# Fitting a nanobody to ClpS

A histidine sits near the end of a helix on ClpS, the Clp protease adaptor, here from Bacteroidota. Its ring can both pack against other side chains and form hydrogen bonds. Together with a nearby phenylalanine and an acidic loop, it marks the site our nanobody is modelled against.

Target sequence: MIYDVYMEKTKEKTITQEVTGTIDVKDLILFNDDVNTFDYVIGCLVEVCGHTYEQAEQCATIAHLKGKCPIKIGTYEELKPLCDELTRLKLTVSIK

Starting nanobody: EVQLLESGGGLVQPGGSLRLSCAASGFTIGRAAMSWVRQAPGKGPEWVSAITSRDGWTDYADSVKGRFTISRDNSKNTLYLQMNSLRAEDTAVYYCAKIVDLSSGGFDYRGQGTLVTVSS

This is the structural model for those sequences.
């Protein structure tokens, strides 16, 4: 009887942690800069993020016009390798 | 070499309309992302609208949405800006530009501009 109550609380806590832990979604953000050419940025987004040319051009256009553009959504673990690689390619990016 | 020539500016009353043209040479306008940028007297440049090269996706500054329409005619290698419901705050020199980097404004590849004056 006491054991059954303990097991029910443990299961409830575990389920709650799983639900709350699965909603940690972030944005990878591209910022404008005056160093990289438009075509270079488009190529980086295609190669690193898997965008089509059209998606990459839209993202680069938004970053050019509005200062920044979200380019990918995912967990931190999914976004960090992309962010690190784009940073190595001299783009200005962050995960938020 | 890239050359852009804006035309179609002039004096117009509030509520009026104008269509600006930008004749391009040295490149194919339908293969470049293009923008309209304006500069009011005593102010810095302000982007107005853009159109992407491939799918023709367009965007606008909030201040002109619903009033301005960017378009192009690839057979004439010409970019257009249709401006409706003009207001005094739309008074500026308007430049077309080829987008070449991520910086705002894109002034390195723009024409000489065309003056739009909106006044009673």
């Amino acid at each position: 009887m006491i054991y059954d109550v303990y097991m029910e609380k443990t299961k409830e806590k575990t389920i709650t942690q799983e639900v709350t832990g699965t909603i940690d979604v972030k944005d990878l953000i591209l910022f404008n800069d005056d160093v990289n050419t438009f075509d270079y940025v488009i190529g980086c987004l295609v190669e690193v993020c898997g965008h089509t040319y059209e998606q990459a051009e839209q993202c680069a256009t938004i970053a050019h016009l509005k200062g920044k553009c979200p380019i990918k959504i995912g967990t931190y673990e999914e976004l960090k390798p992309l962010c690190d690689e784009l940073t190595r390619l001299k783009l200005t990016v962050s995960i938020k | 070499e890239v050359q852009l020539l804006e035309s179609g500016g002039g004096l117009v009353q509030p509520g009026g309309s104008l269509r600006l043209s930008c004749a391009a040479s040295g490149f194919t306008i339908g293969r470049a992302a293009m923008s309209w940028v304006r500069q009011a007297p005593g102010k810095g440049p302000e982007w107005v609208s853009a159109i992407t090269s491939r799918d023709g996706w367009t965007d606008y500054a909030d201040s002109v949405k619903g009033r301005f329409t960017i378009s192009r005619d690839n057979s004439k290698n010409t970019l257009y800006l249709q401006m409706n419901s003009l207001r005094a705050e739309d008074t500026a020199v308007y430049y077309c530009a080829k987008i070449v980097d991520l910086s705002s404004g894109g002034f390195d590849y723009r024409g000489q501009g065309t003056l739009v004056t909106v006044s009673s």

All structures and outcomes here are computed, not measured. Numbering runs sequentially along each chain rather than by an antibody scheme. Each design is compared with its parent, the best design so far. Changes are always in the binder, and the residues they contact are the target's.

## CDR3 and its neighbors

Binder I99 rests against target F38 and H64, while G106 grazes H64. Say we introduce I99→Y and G106→T: is the prediction a gain, a loss or no real change in binding?

Result: a predicted loss, with no reliable pose. Both replacements are larger, so crowding is a possible cause.

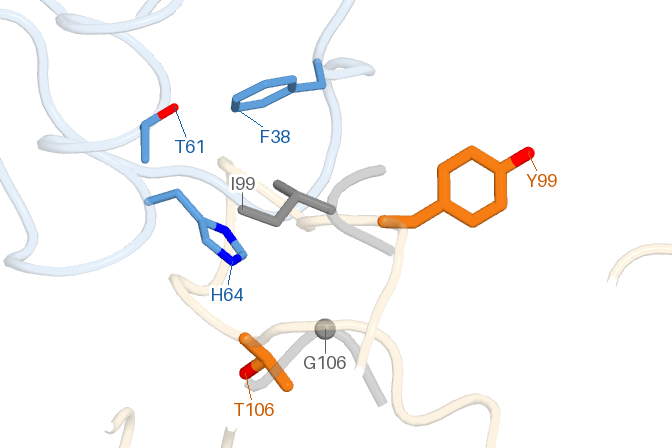
I99→Y and G106→T overlaid on the parent's pose, with old side chains gray, new ones orange, and target F38, T61 and H64 blue. Each close-up shows one of several predicted models, with close polar atoms joined by dashes; the text goes by what most predictions agree on, which may be fewer bonds.

Binder D59 forms a salt bridge with target K66, and L102 nestles among N32, D33, F38, V41 and A60. What's the verdict on D59→P with L102→E?

Result: unfavorable, with weaker predicted binding and an uncertain pose. Proline cannot keep the salt bridge, and glutamate probably pays to enter a partly nonpolar pocket.

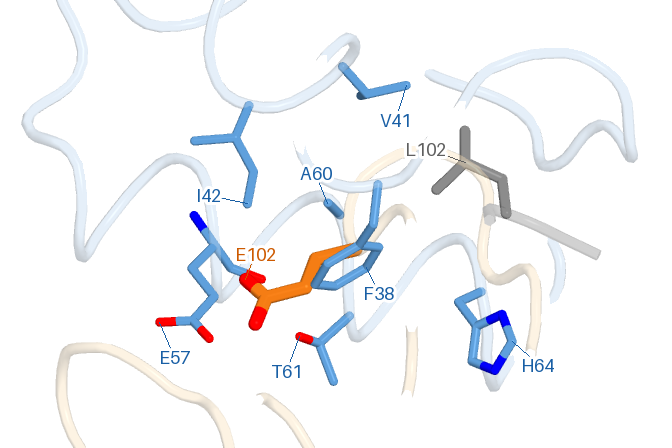
L102→E on the parent's pose, near target F38, V41 and A60.

Binder S53 hydrogen-bonds to target E57, and the D101 backbone to H64. L102 occupies the pocket, and G106 brushes H64. Do S53→K, D101→H, L102→S and G106→M together cost us anything?

Result: yes, predicted binding falls. No dependable pose emerges, and the blame cannot be divided, though serine would leave much of the pocket empty.

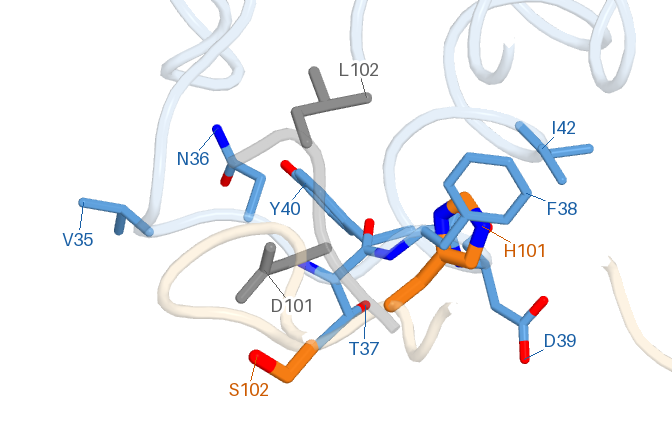
L102→S and D101→H on the parent's pose, beside target N36, T37 and F38.

Binder V100 and D101 bond through their backbones to target F38 and H64, respectively. G105 skims H64, and I29 has no steady contact. With I29→V, V100→T, D101→G and G105→A, is modelled binding stronger or weaker?

Result: stronger in the model, and this becomes the parent. Both backbone bonds survive, A105 brushes target D34, and binder S103 gains a hydrogen bond to D34. Removing a negative charge near the acidic loop may help, but that change is not tested alone.

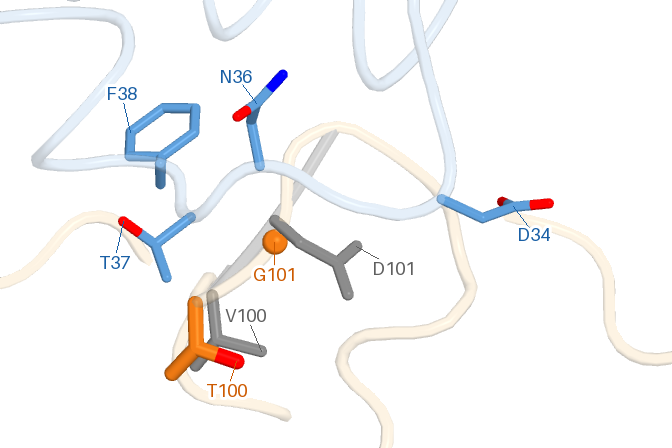
D101→G and V100→T with target D34, N36, T37 and F38.

Binder G30 makes no lasting contact, while T100 pairs backbone to backbone with target F38. Imagine a version differing only by G30→S and T100→M: how would its affinity compare?

Result: higher predicted affinity, so both changes carry forward. The changed residues gain no contacts that explain it. Elsewhere, binder D108 gains a hydrogen bond to target H64 as the L102 backbone loses one, and S103 shifts its packing from D34 to N32.

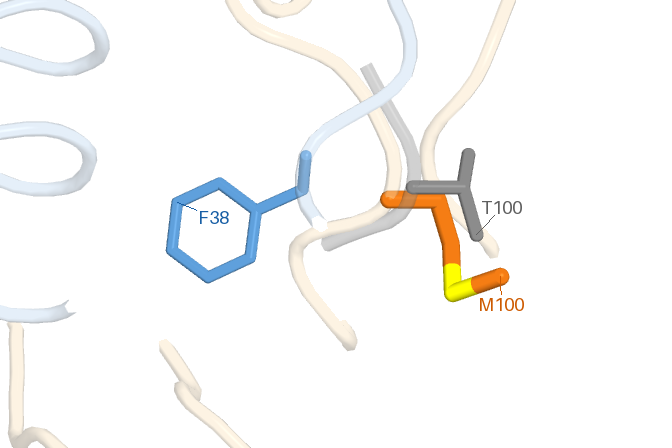
T100→M beside target F38.

The backbone of binder G101 bonds to target H64, and F107 leans on V35. Does a design with G101→R and F107→Y retain, exceed or fall short of the parent's predicted binding?

Result: it roughly retains it, and the parent stays. R101 keeps the backbone bond and Y107 moves against H64. Binder L102 and S104 gain contacts with that histidine while D108 loses its bond, so the shifts may cancel.

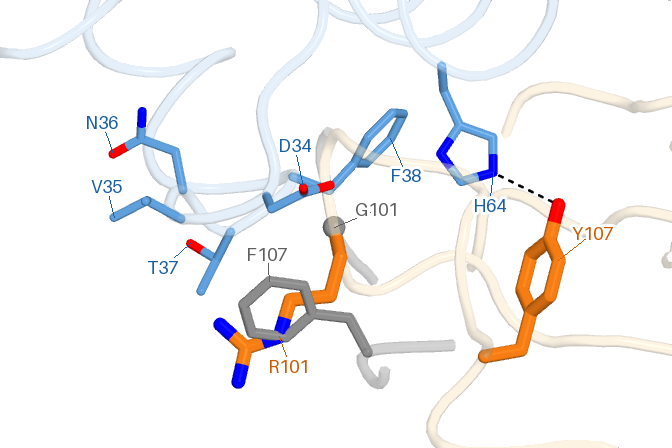
G101→R and F107→Y with target D34, V35 and H64.

Binder D55 lies against target E54. L102 touches N32, V41 and A60 and shares a backbone bond with N36. Suppose we make D55→R and L102→D: gain, loss or no real change?

Result: a large loss of predicted binding, without a trustworthy pose. Arginine might suit E54, but burying aspartate beside an acidic loop probably costs more.

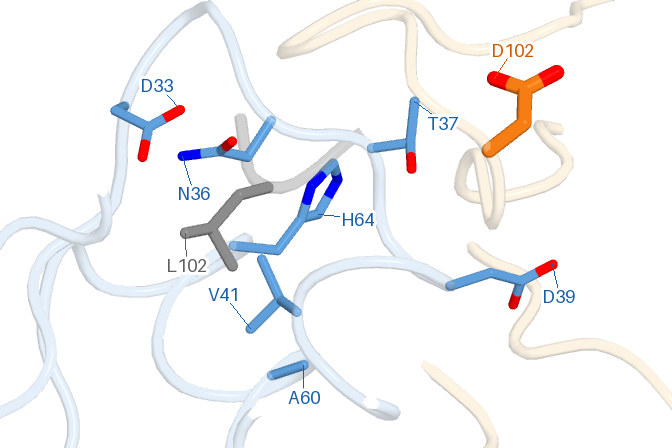
L102→D on the parent's pose, among target D33, N36, V41 and A60.

Binder S53 hydrogen-bonds to target E57, while S103 touches N32 and bonds to D33 and D34. What's the verdict on S53→H with S103→K?

Result: unfavorable, with far weaker predicted binding and no settled pose. Lysine complements the loop's charge, but both sites may need the short reach of a serine hydroxyl.

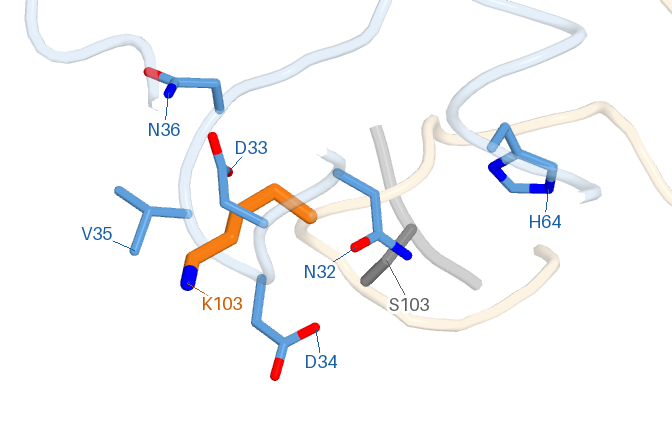
S103→K on the parent's pose, by target N32, D33 and D34.

## CDR1 and CDR2 along the helices

Binder A33 meets target F38, and T52 sits against E57 and T61. Is there a cost to A33→H with T52→Y?

Result: yes, predicted binding drops sharply. The binder cannot be placed reliably, perhaps because two rings do not fit where small side chains sat.

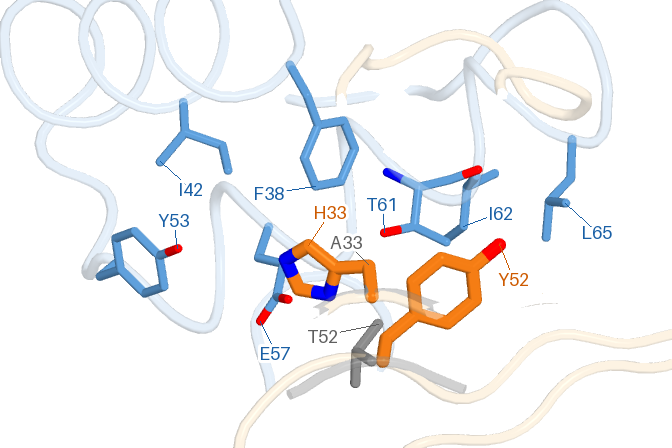
T52→Y and A33→H on the parent's pose, with target F38, E57 and T61.

Binder R54 only grazes target Y53 and E54, while A33 contacts F38. Which word fits binding after A33→L and R54→M, stronger or weaker?

Result: much weaker, the prediction says, and the pose is unresolved. A second enlargement at 33 suggests tight space against F38, although losing a positive charge near E54 could also matter.

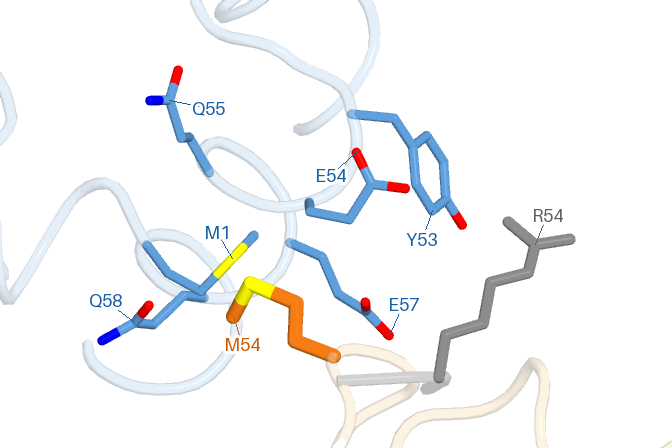
R54→M on the parent's pose, near target Y53, E54 and E57.

## The pocket and its rim

Binder M100 bonds to the backbone of target F38, and L102 contacts N32, N36, V41 and A60. Picture the parent with M100→T and L102→F: how would affinity compare?

Result: predicted affinity is higher, making this the new parent. F102 keeps leucine's contacts, reaches L30, F31, A63 and H64, and adds a backbone bond to D33. T100 holds the F38 bond, and binder S104 pairs with the H64 backbone. Fuller packing of the pocket is the likely reason, though the two changes are not separated.

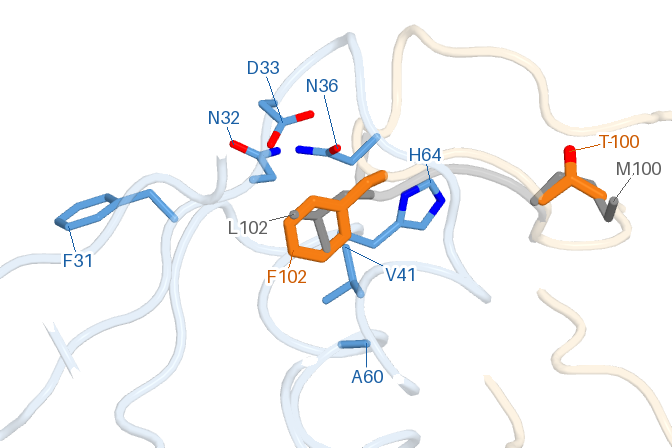
L102→F and M100→T with target F31, V41, A60 and H64.

Binder F102 now fills the pocket, and S103 bonds to target D34 and H64. Does F102→H with S103→N retain, exceed or fall short of the parent's binding?

Result: predicted binding falls far short. H102 hydrogen-bonds to the loop but packs only against N32 and V41, while N103 loses the D34 hydrogen bond. Polar contacts seem a poor substitute for nonpolar packing here.

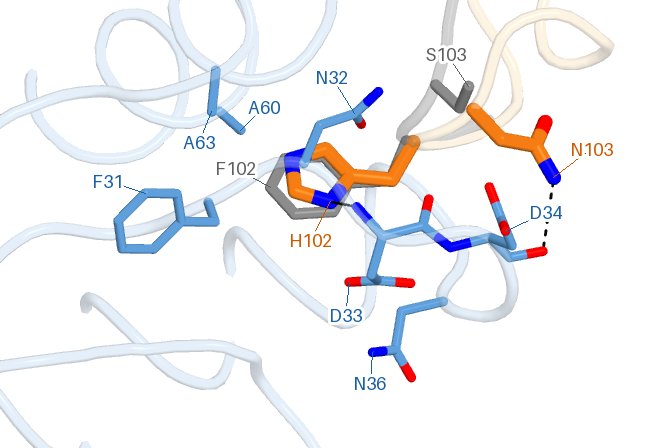
F102→H and S103→N with target N32, D33, D34 and N36.

Binder T100 and G101 hold target F38 and H64 through backbone bonds. Say we build in T100→W and G101→D: gain, loss or no real change?

Result: a large predicted loss. Those bonds persist, but binder F102 loses its backbone bond to D33, and S104 its bond to H64. Added bulk or the returning negative charge may unseat CDR3.

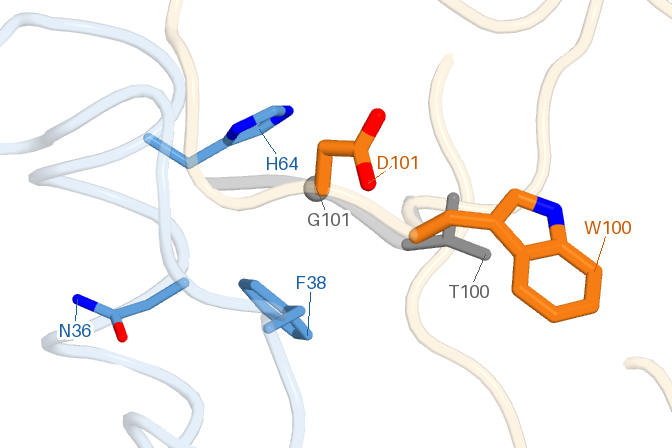
G101→D and T100→W with target N36, F38 and H64.

Binder I99 presses on target F38 and H64, and F102 reaches in to L30 and F31. How should we judge I99→T with F102→K?

Result: unfavorable, with much weaker expected binding and no credible pose. Swapping two hydrophobic side chains for polar ones, one of them charged, probably undoes the central packing.

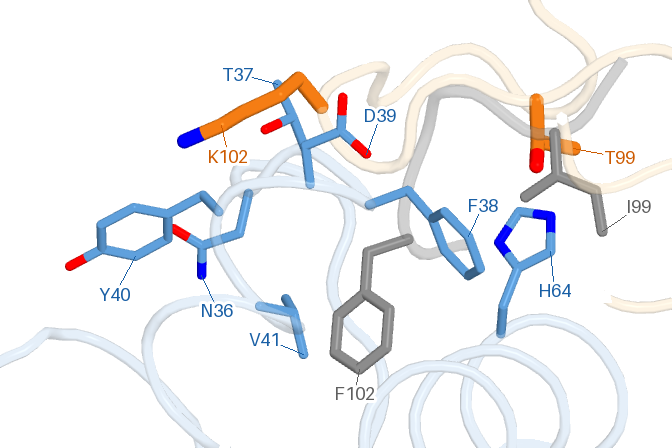
F102→K and I99→T on the parent's pose, near target F38, V41 and H64.

Binder D59 pairs with target K66, S103 bonds to D34 and H64, and S104 and D108 also bond to H64. Do D59→F, S103→T, S104→L and D108→S cost anything?

Result: yes, a great deal of predicted binding. F59 finds packing against T61, I62 and L65, but the salt bridge goes, as do the D34 hydrogen bond and the H64 bonds from 104 and 108. The new packing apparently cannot repay those losses.

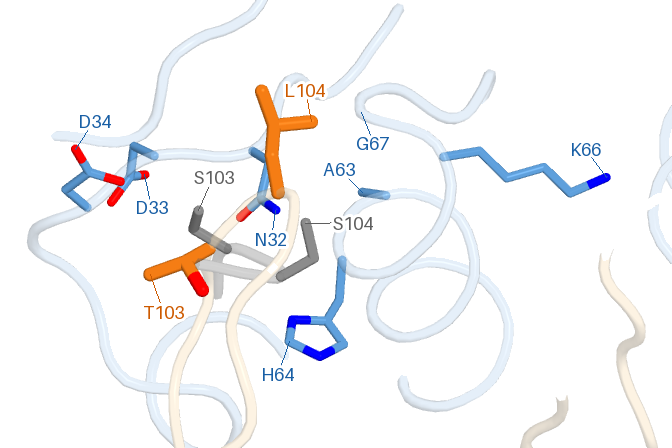
S103→T and S104→L with target D34, H64 and K66.

Binder D55 has no steady partner in this parent, while F102 lines the pocket. With D55→S and F102→L, is binding stronger or weaker?

Result: far weaker in the model. S55 only brushes E54. Leucine gives up the packing against L30, F31, A63 and H64, and binder S104 loses its backbone bond. This supports a role for the aromatic ring without isolating it.

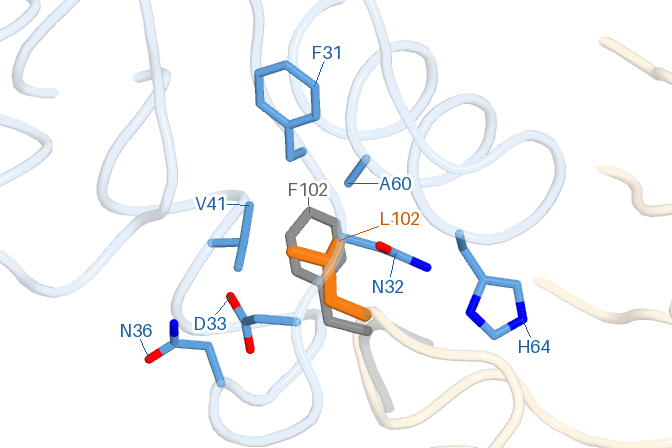
F102→L among target F31, V41, A60 and H64.

## The CDR2 flank

Binder A50 lightly touches target T61 and L65, and W57 lies across Q58 and I62. If only A50→L and W57→S differ from the parent, how does affinity compare?

Result: predicted affinity is much lower, with no well-defined pose. Serine cannot cover the helix as tryptophan does, and leucine may crowd it.

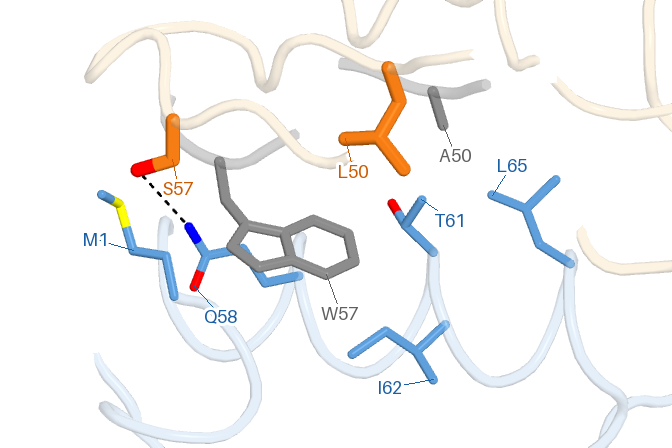
W57→S and A50→L on the parent's pose, with target Q58, T61, I62 and L65.

## The whole interface

The best design is the one that introduced M100→T and L102→F. It differs from the start by I29→V, G30→S, V100→T, D101→G, L102→F and G105→A. Its predicted binding is far better than the start's, and its interface is modelled with confidence.

Final sequence: EVQLLESGGGLVQPGGSLRLSCAASGFTVSRAAMSWVRQAPGKGPEWVSAITSRDGWTDYADSVKGRFTISRDNSKNTLYLQMNSLRAEDTAVYYCAKITGFSSAGFDYRGQGTLVTVSS

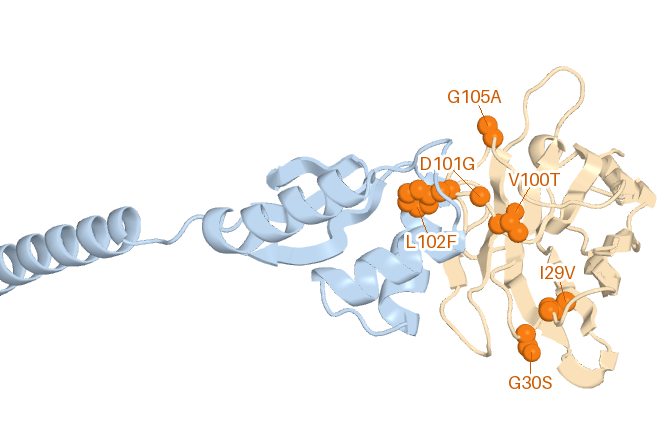
The final complex, with ClpS pale blue, the nanobody pale orange and side chains that differ from the start as orange spheres.

Because the changes came in groups, preferences at single positions are inferences. Above all, the predictions favor a large nonpolar ring at binder 102, filling the pocket lined by target L30, F31, V41, A60, A63 and H64. Around it, they favor a CDR3 that keeps its backbone bonds to the acidic loop, F38 and H64. That goes with hydrophobic I99, threonine or methionine at 100, a nonacidic residue at 101, small serines at 103 and 104, and D108 reaching target H64.

Along the helices, the favored binder keeps small residues at 33, 50 and 52, with S53 bonding to target E57, W57 covering Q58 and I62, and D59 opposite K66. The predictions argue against polar or charged side chains in the pocket, extra bulk at the close-fitting positions, and trading the rim's hydrogen bonds and salt bridge for hydrophobic surface.